# Remodeling a Nanobody Surface Against a TPM Domain

The target is a TPM domain-containing protein from Sphingobacteriaceae, and the sequence shown may be only one domain of it. The binder is a nanobody, a single antibody domain that contacts its target mainly through three loops, CDR1 to CDR3. Residues are numbered sequentially along each chain as shown.

Target sequence: MNFSLKAILFFLVISTACGQSEKPAALSFPKSSGRVNDFGGIYSPSEEITIDSLIKSFESRSDVEIKVVSLDSTMTTVEGFNSYILRLARYWELGKKSGKDNGVLIGISPAFQRVRITNGLGLEMVLTDVEIKMILDDSMFPLFRKGEYFNGTKVGLTELTRLLEK

Starting binder sequence: QVQLVESGGGLVQAGGSLRLSCAASGRISDNYSMGWFRQAPGKERDIVAAISWGDGKTYYADSVKGRFTISRDNAKNTVYLQMNSLKPEDTAVYYCNAFPGKDGPYDWNSSWGQGTQVTVSS

Backbone model:
Amino acid sequence: MNFSLKAILFFLVISTACGQSEKPAALSFPKSSGRVNDFGGIYSPSEEITIDSLIKSFESRSDVEIKVVSLDSTMTTVEGFNSYILRLARYWELGKKSGKDNGVLIGISPAFQRVRITNGLGLEMVLTDVEIKMILDDSMFPLFRKGEYFNGTKVGLTELTRLLEK
Amino acid sequence: QVQLVESGGGLVQAGGSLRLSCAASGRISDNYSMGWFRQAPGKERDIVAAISWGDGKTYYADSVKGRFTISRDNAKNTVYLQMNSLKPEDTAVYYCNAFPGKDGPYDWNSSWGQGTQVTVSS
Repeated sequence: MNFSLKAILFFLVISTACGQSEKPAALSFPKSSGRVNDFGGIYSPSEEITIDSLIKSFESRSDVEIKVVSLDSTMTTVEGFNSYILRLARYWELGKKSGKDNGVLIGISPAFQRVRITNGLGLEMVLTDVEIKMILDDSMFPLFRKGEYFNGTKVGLTELTRLLEK
Repeated sequence: QVQLVESGGGLVQAGGSLRLSCAASGRISDNYSMGWFRQAPGKERDIVAAISWGDGKTYYADSVKGRFTISRDNAKNTVYLQMNSLKPEDTAVYYCNAFPGKDGPYDWNSSWGQGTQVTVSS
């Protein structure tokens, strides 16, 4: 009786040891509500509509899929932010509809004052590290430092979509 | 937090050369790039050149291709900009900046250094 129970426990322990060694900083990801996912509450309803319309207009001319997400302070840690945005883009299957892996997620944390723009492998040759830095440093961040999240997002999207249409 | 110090600027006649240096106070991660940027009075800051710290891949703005060369010395945590065939249009304050690749993240409170002045006389 005890030998049979010990064998079952040993088998179960071996099975759990094959799992990934991930920290459970994010036990679940939120569902996407569309192109604009304002969990951080940085946009008014009318501003969300404007950002959605900008992305929708671009997507009508392109296979590229773009989403914006703002995080609240509880969704991740400062250390986990980078990984959280990447994993969220994967969870939402961003850029998979075309079969080209051509999605872009703009992740914004007001609490950590950080942005990650992550793109699928289909866009690696289109979006360079230098171009992303210049969009952030010269277009978005001057406005974000003033608390103008909508204006910064709008200018950043304008520059990003211009690069994607080249 | 790594500090970056630009040096090597000065006054030079058109057609001349200068070599800029950017020394980092500590180790730069292989997933970072080091870049040279410039800002003329009353103008926006522009990218000039960048180099990936890990694999040495380079980027050049069209206006400087064939005239400027970026290089790195990983052992000294230093990046260089060799500027040849200088033109009056190259007159600006030159800044260096380290930045992550696409893996990010970017902190919107990061600041620029004082830079180094390059003046090209006709």

Both the structures and the outcomes below are computed, not measured: the effect of each swap is inferred from how favorable the modelled interface looks.

## The site

The target offers a strand, Gln113 to Ile117, flanked by helices. The surface is mixed. Phe81, Phe141 and Phe144 are greasy, Arg114, Arg116, Lys133 and Arg145 are basic, and Glu124, Asp129, Asp137 and Asp138 are acidic.

The starting binder reaches this surface mostly with CDR3. Its Tyr106 and Trp108 pair backbone to backbone with target Val115 and Gln113, its Lys102 forms a salt bridge with Glu124, and its Asp103 forms one with Arg116. Framework residues Phe37 and Ile47 add contacts to the helix holding Val130 and Lys133. This binder is the first baseline. A variant replaces it only when its predicted binding is better.

## Tyr59Arg with Trp108Glu

There is reason to expect that Tyr59Arg and Trp108Glu together make binding to the target much weaker, so the baseline stays. In the baseline, Tyr59 in CDR2 rests on target Val130, while Trp108 in CDR3 covers a broad patch including Phe141 and Phe144. In the variant, neither new side chain is placed reliably. A likely reason is that a charged Glu108 cannot replace an aromatic ring beside phenylalanines, though the pair leaves each swap's share unknown.

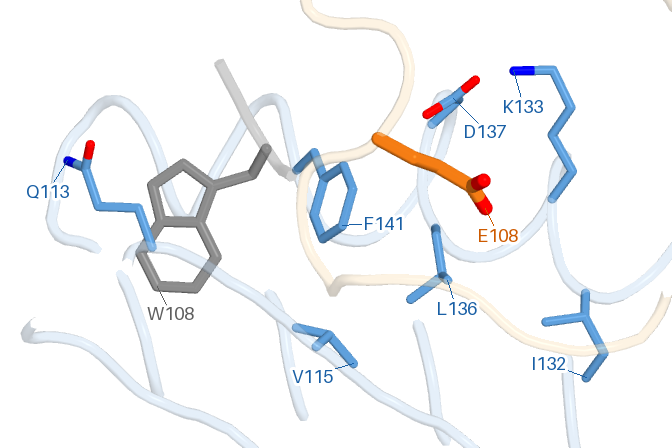
Trp108Glu near target residues Gln113, Val115 and Phe141, with the old side chain gray, the new one orange and the target blue. In every panel, a dashed line is a polar contact in that particular model; the text counts only contacts that most of the models share.

## Lys102Asn with Pro105Lys

Predicted affinity for the target after Lys102Asn and Pro105Lys is greatly reduced, and the baseline is kept. Lys102 had bridged to Glu124, hydrogen-bonded to the backbone of Glu124 and Leu127, and lain against the loop at Thr128. Asn102 only grazes Asp129. Lys105 gains a hydrogen bond to the backbone of Val78 but sits near Arg114, another positive charge. The short, neutral Asn102 probably cannot replace the lysine's charge and reach.

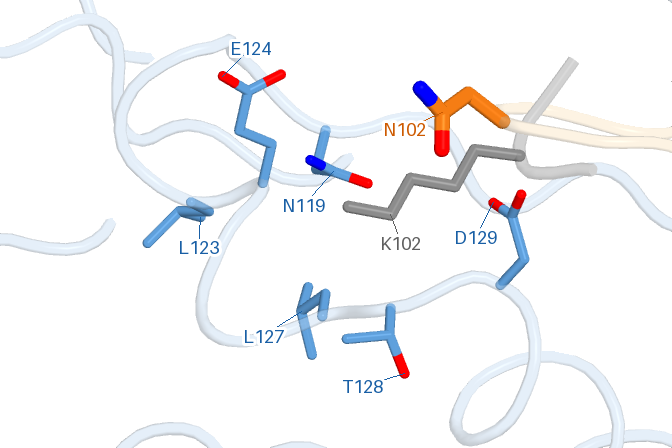
Lys102Asn beside target residues Glu124, Leu127 and Asp129.

## Pro105Thr with Asn109Ser

Against the target, Pro105Thr and Asn109Ser make for a binder predicted to be about equal to the baseline, which is not replaced. Thr105 still touches Phe81 but leaves Asn82 and Arg114. Ser109 rests on Gln113 without the hydrogen bond that Asn109 made. Elsewhere, Tyr106 gains contact with Ile132. These small losses and gains may simply offset one another.

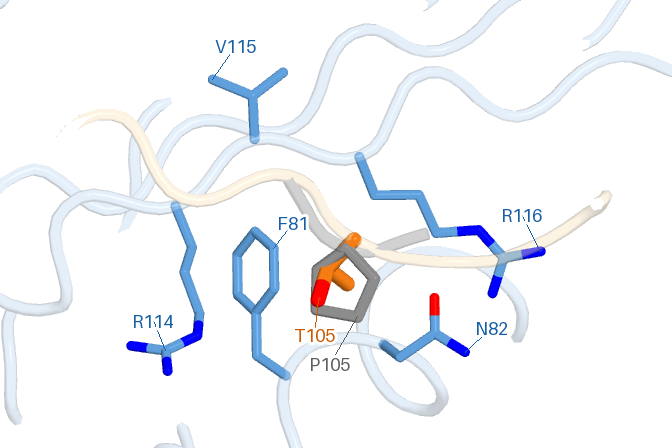
Pro105Thr near target residues Phe81, Asn82 and Arg114.

## Gly101Leu

The Gly101Leu variant is likely to bind the target less avidly than the baseline, which carries on unchanged. Gly101 sits in CDR3 just before Lys102 and has only marginal contact with Asp129. Leu101 has no more than that, while neighboring Lys102 loses its hydrogen bond to the backbone of Leu127 and its packing against Asp129. The added bulk may disturb the lysine without earning a contact of its own.

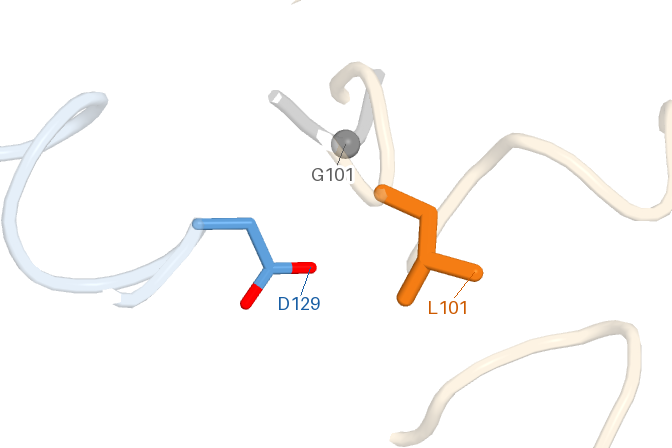
Gly101Leu beside target residue Asp129.

## Ser33Ile

With Ser33Ile, the binder appears to bind the target more tightly, by prediction, and this variant becomes the new baseline. Ser33, in CDR1, makes no steady contact with the target. Ile33 lies against Asp129. The larger side chain probably fills space the serine left open, although contact with an acidic residue is not an obvious home for a greasy one, and the contacts explain the gain only in part.

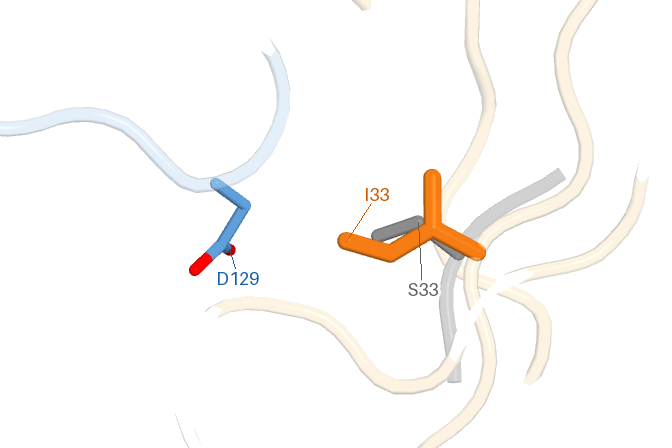
Ser33Ile beside target residue Asp129.

## Ile33Arg with Pro105Lys

Carrying Ile33Arg and Pro105Lys, the binder is predicted to be impaired in binding relative to the baseline, so Ile33 and Pro105 remain. Arg33 forms a salt bridge with Asp129, a sensible pairing of opposite charges. Lys105, however, loses Phe81 and Asn82 and again lies close to the like charge of Arg114. Lys102 also gives up its hydrogen bond to the backbone of Glu124, and Asp103 its backbone hydrogen bond to Arg116. Repulsion at position 105 may outweigh the new salt bridge, but the pair does not settle it.

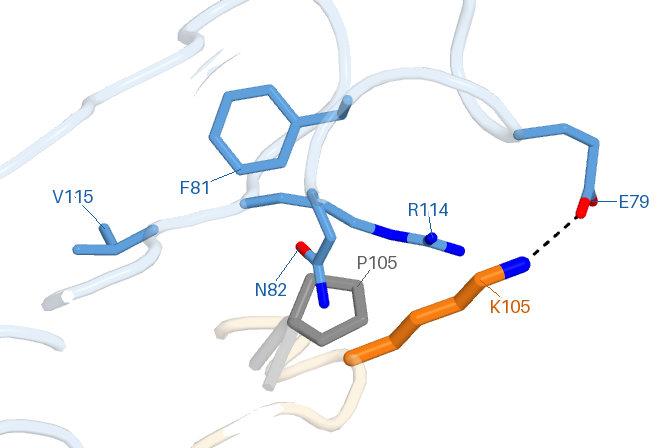
Pro105Lys near target residues Phe81, Asn82 and Arg114.

## Asn97Trp with Gly104Gln

There is reason to expect that Asn97Trp and Gly104Gln together make binding weaker, and the baseline holds. Asn97, at the start of CDR3, hydrogen-bonds to Lys133. Trp97 still packs there but loses that bond. Gln104 adds a backbone hydrogen bond to Asn82. Meanwhile framework Phe37 loses Lys133 and Met134, and Ile47 moves from Val130 to Met134. The bulky indole may be crowding these neighbors.

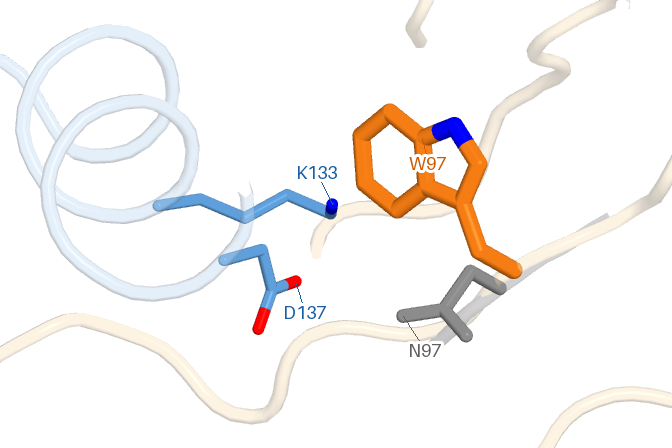
Asn97Trp near target residues Lys133 and Asp137.

## Asn97Asp with Trp108Val

Predicted affinity for the target after Asn97Asp and Trp108Val is improved, and both swaps enter the baseline. Asp97 forms a salt bridge with Lys133, although it also lies near the like charge of Asp137. Val108 covers much less of the target than Trp108, yet it keeps the backbone pairing with Gln113 and contact with Phe141 and Phe144. Framework Trp112 gains a hydrogen bond to Asp138. The opposite charge facing Lys133 is a plausible source of the gain, but the two swaps are not separated.

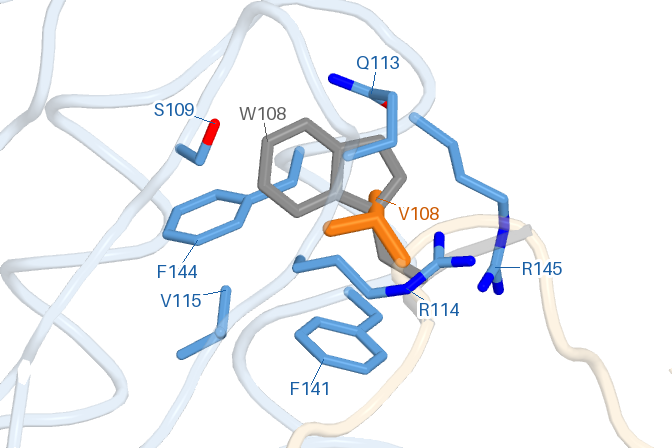
Trp108Val near target residues Gln113, Phe141, Phe144 and Arg145.

## Lys102Leu with Val108Trp

Against the target, Lys102Leu and Val108Trp make for a binder predicted to be much worse, and the baseline keeps Lys102 and Val108. Trp108 recovers its broad contacts, including Pro110 and Tyr149. Leu102 still packs on Asp129 and Ile132 but loses the salt bridge with Glu124 and the hydrogen bonds to the backbone of Glu124 and Leu127. An uncharged side chain facing Glu124 is the likelier weakness, though the pairing prevents a firm assignment.

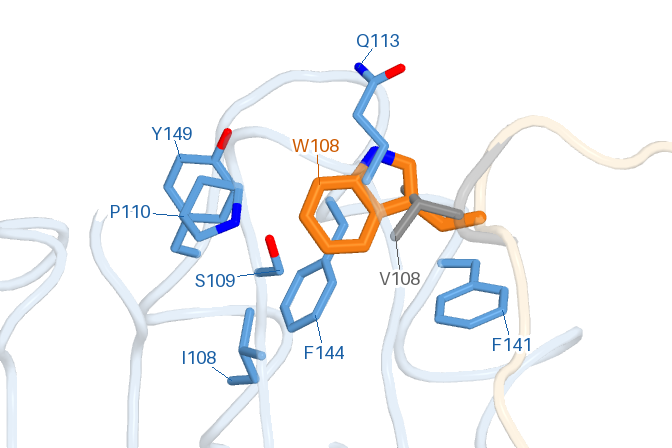
Val108Trp near target residues Gln113, Phe141, Phe144 and Tyr149.

## Phe99Tyr with Pro105Arg

The variant with Phe99Tyr and Pro105Arg is likely to bind the target far less avidly than the baseline, which stays in place. Phe99, in CDR3, packs on Asp129, Val130 and Lys133, whereas Tyr99 keeps only Lys133. Arg105 leaves Phe81 and Asn82 for Arg114. The whole pose shifts, and Asp97 loses its packing on Lys133. Placing Arg105 against Arg114 sets two positive charges together, which may contribute to the shift.

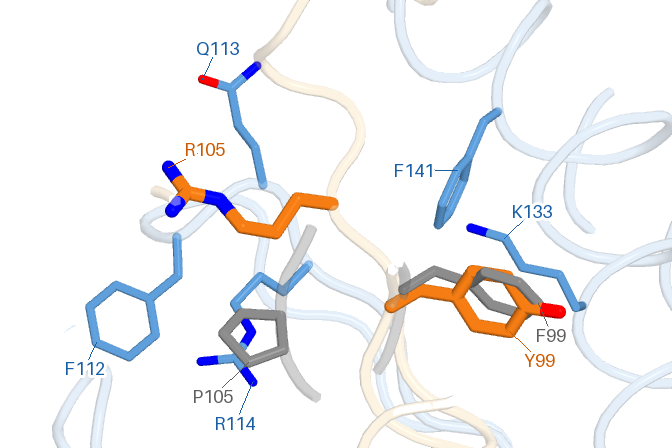
Phe99Tyr and Pro105Arg near target residues Arg114, Lys133 and Phe141.

## Phe99Asp with Lys102Gln

With Phe99Asp and Lys102Gln, the binder appears to bind the target much less tightly, by prediction, and neither swap is kept. The model places neither new side chain with confidence, so the contacts of Phe99 with Val130 and Lys133, and those of Lys102 with Glu124 and Leu127, can no longer be relied on. The variant gives up a greasy ring and a positive charge at once, and either loss could plausibly hurt.

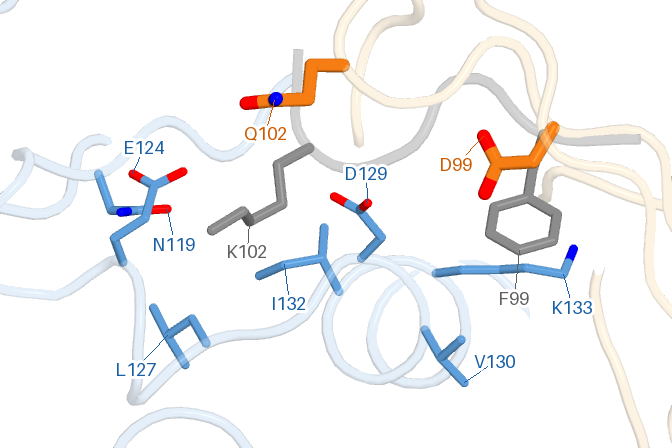
Phe99Asp and Lys102Gln near target residues Glu124, Leu127, Val130 and Lys133.

## Asp103Asn with Pro105Asp

Carrying Asp103Asn and Pro105Asp, the binder is predicted to be improved in binding relative to the baseline, and it becomes the new one. Asn103 keeps a backbone hydrogen bond to Asn82 but loses the salt bridge with Arg116. Asp105 still touches Phe81 and Asn82, and adds a salt bridge with Arg114. Asp107 loses its own salt bridge with that arginine. A negative charge at position 105 plausibly suits this basic patch, though the separate effect of Asn103 is unknown.

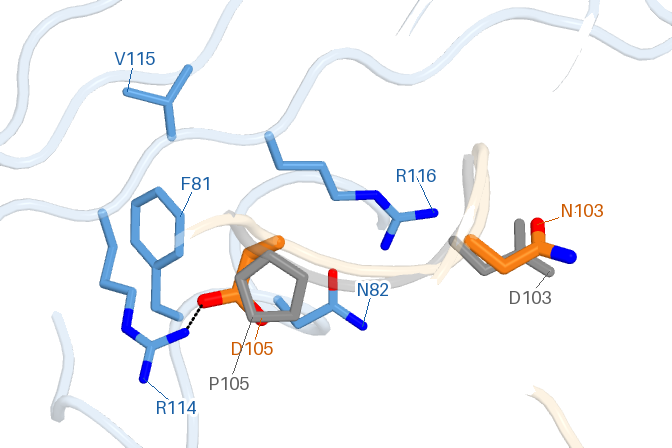
Asp103Asn and Pro105Asp near target residues Asn82, Arg114 and Arg116.

## Val108His with Ser110Tyr

There is reason to expect that Val108His and Ser110Tyr together make binding much weaker, so the baseline is retained. His108 keeps the backbone pairing with Gln113 and contact with both phenylalanines, and gains a hydrogen bond to Tyr149, but it loses its backbone hydrogen bond to Arg145. Tyr110 keeps the backbone hydrogen bond to Arg145 that Ser110 made. These contacts do not account for so large a drop.

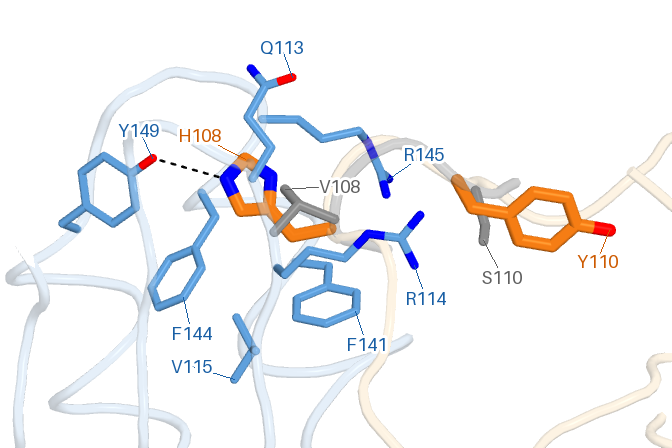
Val108His and Ser110Tyr near target residues Gln113, Phe141, Arg145 and Tyr149.

## Phe99Trp with Asn103Gly

Predicted affinity for the target after Phe99Trp and Asn103Gly is reduced, and the baseline is unchanged. Trp99 stays on Lys133 but loses Asp129 and Val130. Gly103 preserves the backbone hydrogen bond to Asn82. The larger indole may fit less well where Phe99 sits, although the glycine swap could also matter.

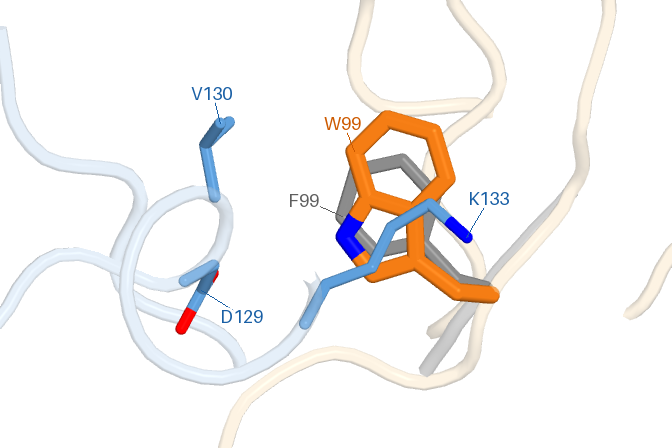
Phe99Trp near target residues Asp129, Val130 and Lys133.

## Tyr106His

Against the target, Tyr106His makes for a binder predicted to be worse, and Tyr106 stays. His106 retains the backbone pairing with Val115 and the packing on Lys133, Leu136 and Phe141. The only recorded loss is Val108's contact with Arg145. The smaller, more polar ring may fill this partly greasy pocket less well, but the contacts alone barely explain the result.

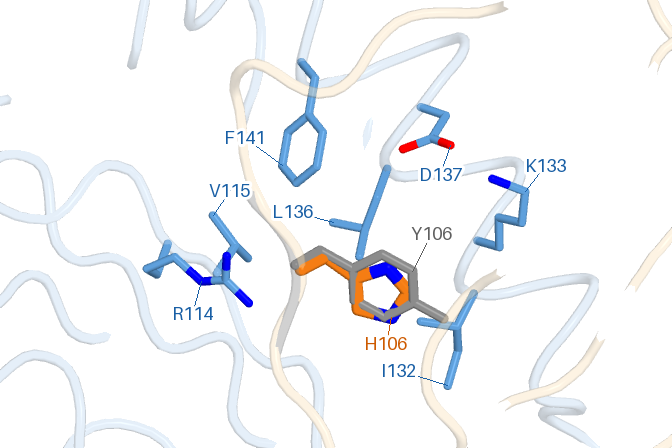
Tyr106His near target residues Val115, Lys133, Leu136 and Phe141.

## The final binder

The best predicted design is the baseline set by Asp103Asn with Pro105Asp. It also carries Ser33Ile, Asn97Asp and Trp108Val, and its predicted binding is far better than that of the starting binder.

Final binder sequence: QVQLVESGGGLVQAGGSLRLSCAASGRISDNYIMGWFRQAPGKERDIVAAISWGDGKTYYADSVKGRFTISRDNAKNTVYLQMNSLKPEDTAVYYCDAFPGKNGDYDVNSSWGQGTQVTVSS

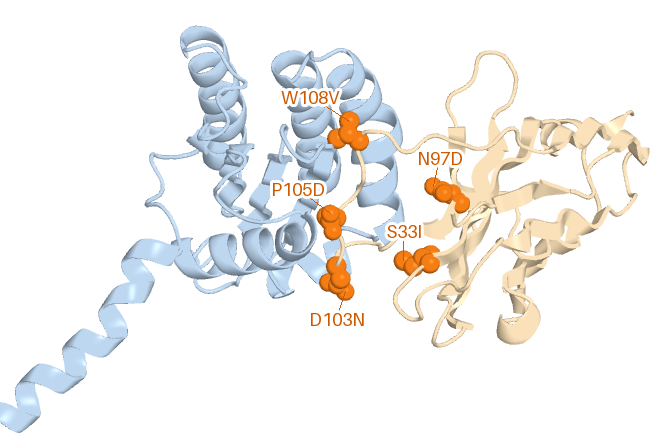
The whole final complex, with the target pale blue, the binder pale orange, and the side chains that differ from the start shown as orange spheres.

## What this target wants from a binder

The predictions favor a CDR3 that pairs with the target's strand and places matched charges around it. At 102 they favor lysine, facing Glu124: asparagine, leucine and glutamine all fare much worse, each alongside another swap. Gly101 is best left small, since leucine there, tested alone, weakens predicted binding.

Position 106 favors tyrosine over histidine, also tested alone. Position 99 favors phenylalanine, as tyrosine, tryptophan and aspartate all appear in weaker variants, though never by themselves. At 108, valine serves in the best design. Glutamate and histidine appear in much weaker ones, and the choice between valine and tryptophan is never isolated.

Acidic side chains suit 97, facing Lys133, and 105, facing Arg114, with the caution that each arrived with a partner. Lysine or arginine at 105 is best avoided: every variant with one is predicted to be worse, always in company. In CDR1, isoleucine at 33 is the one gain that rests on a single swap.

The broader lesson is to match charge to charge, keep greasy side chains where they already fit, and not to judge a swap by the amount of contact alone.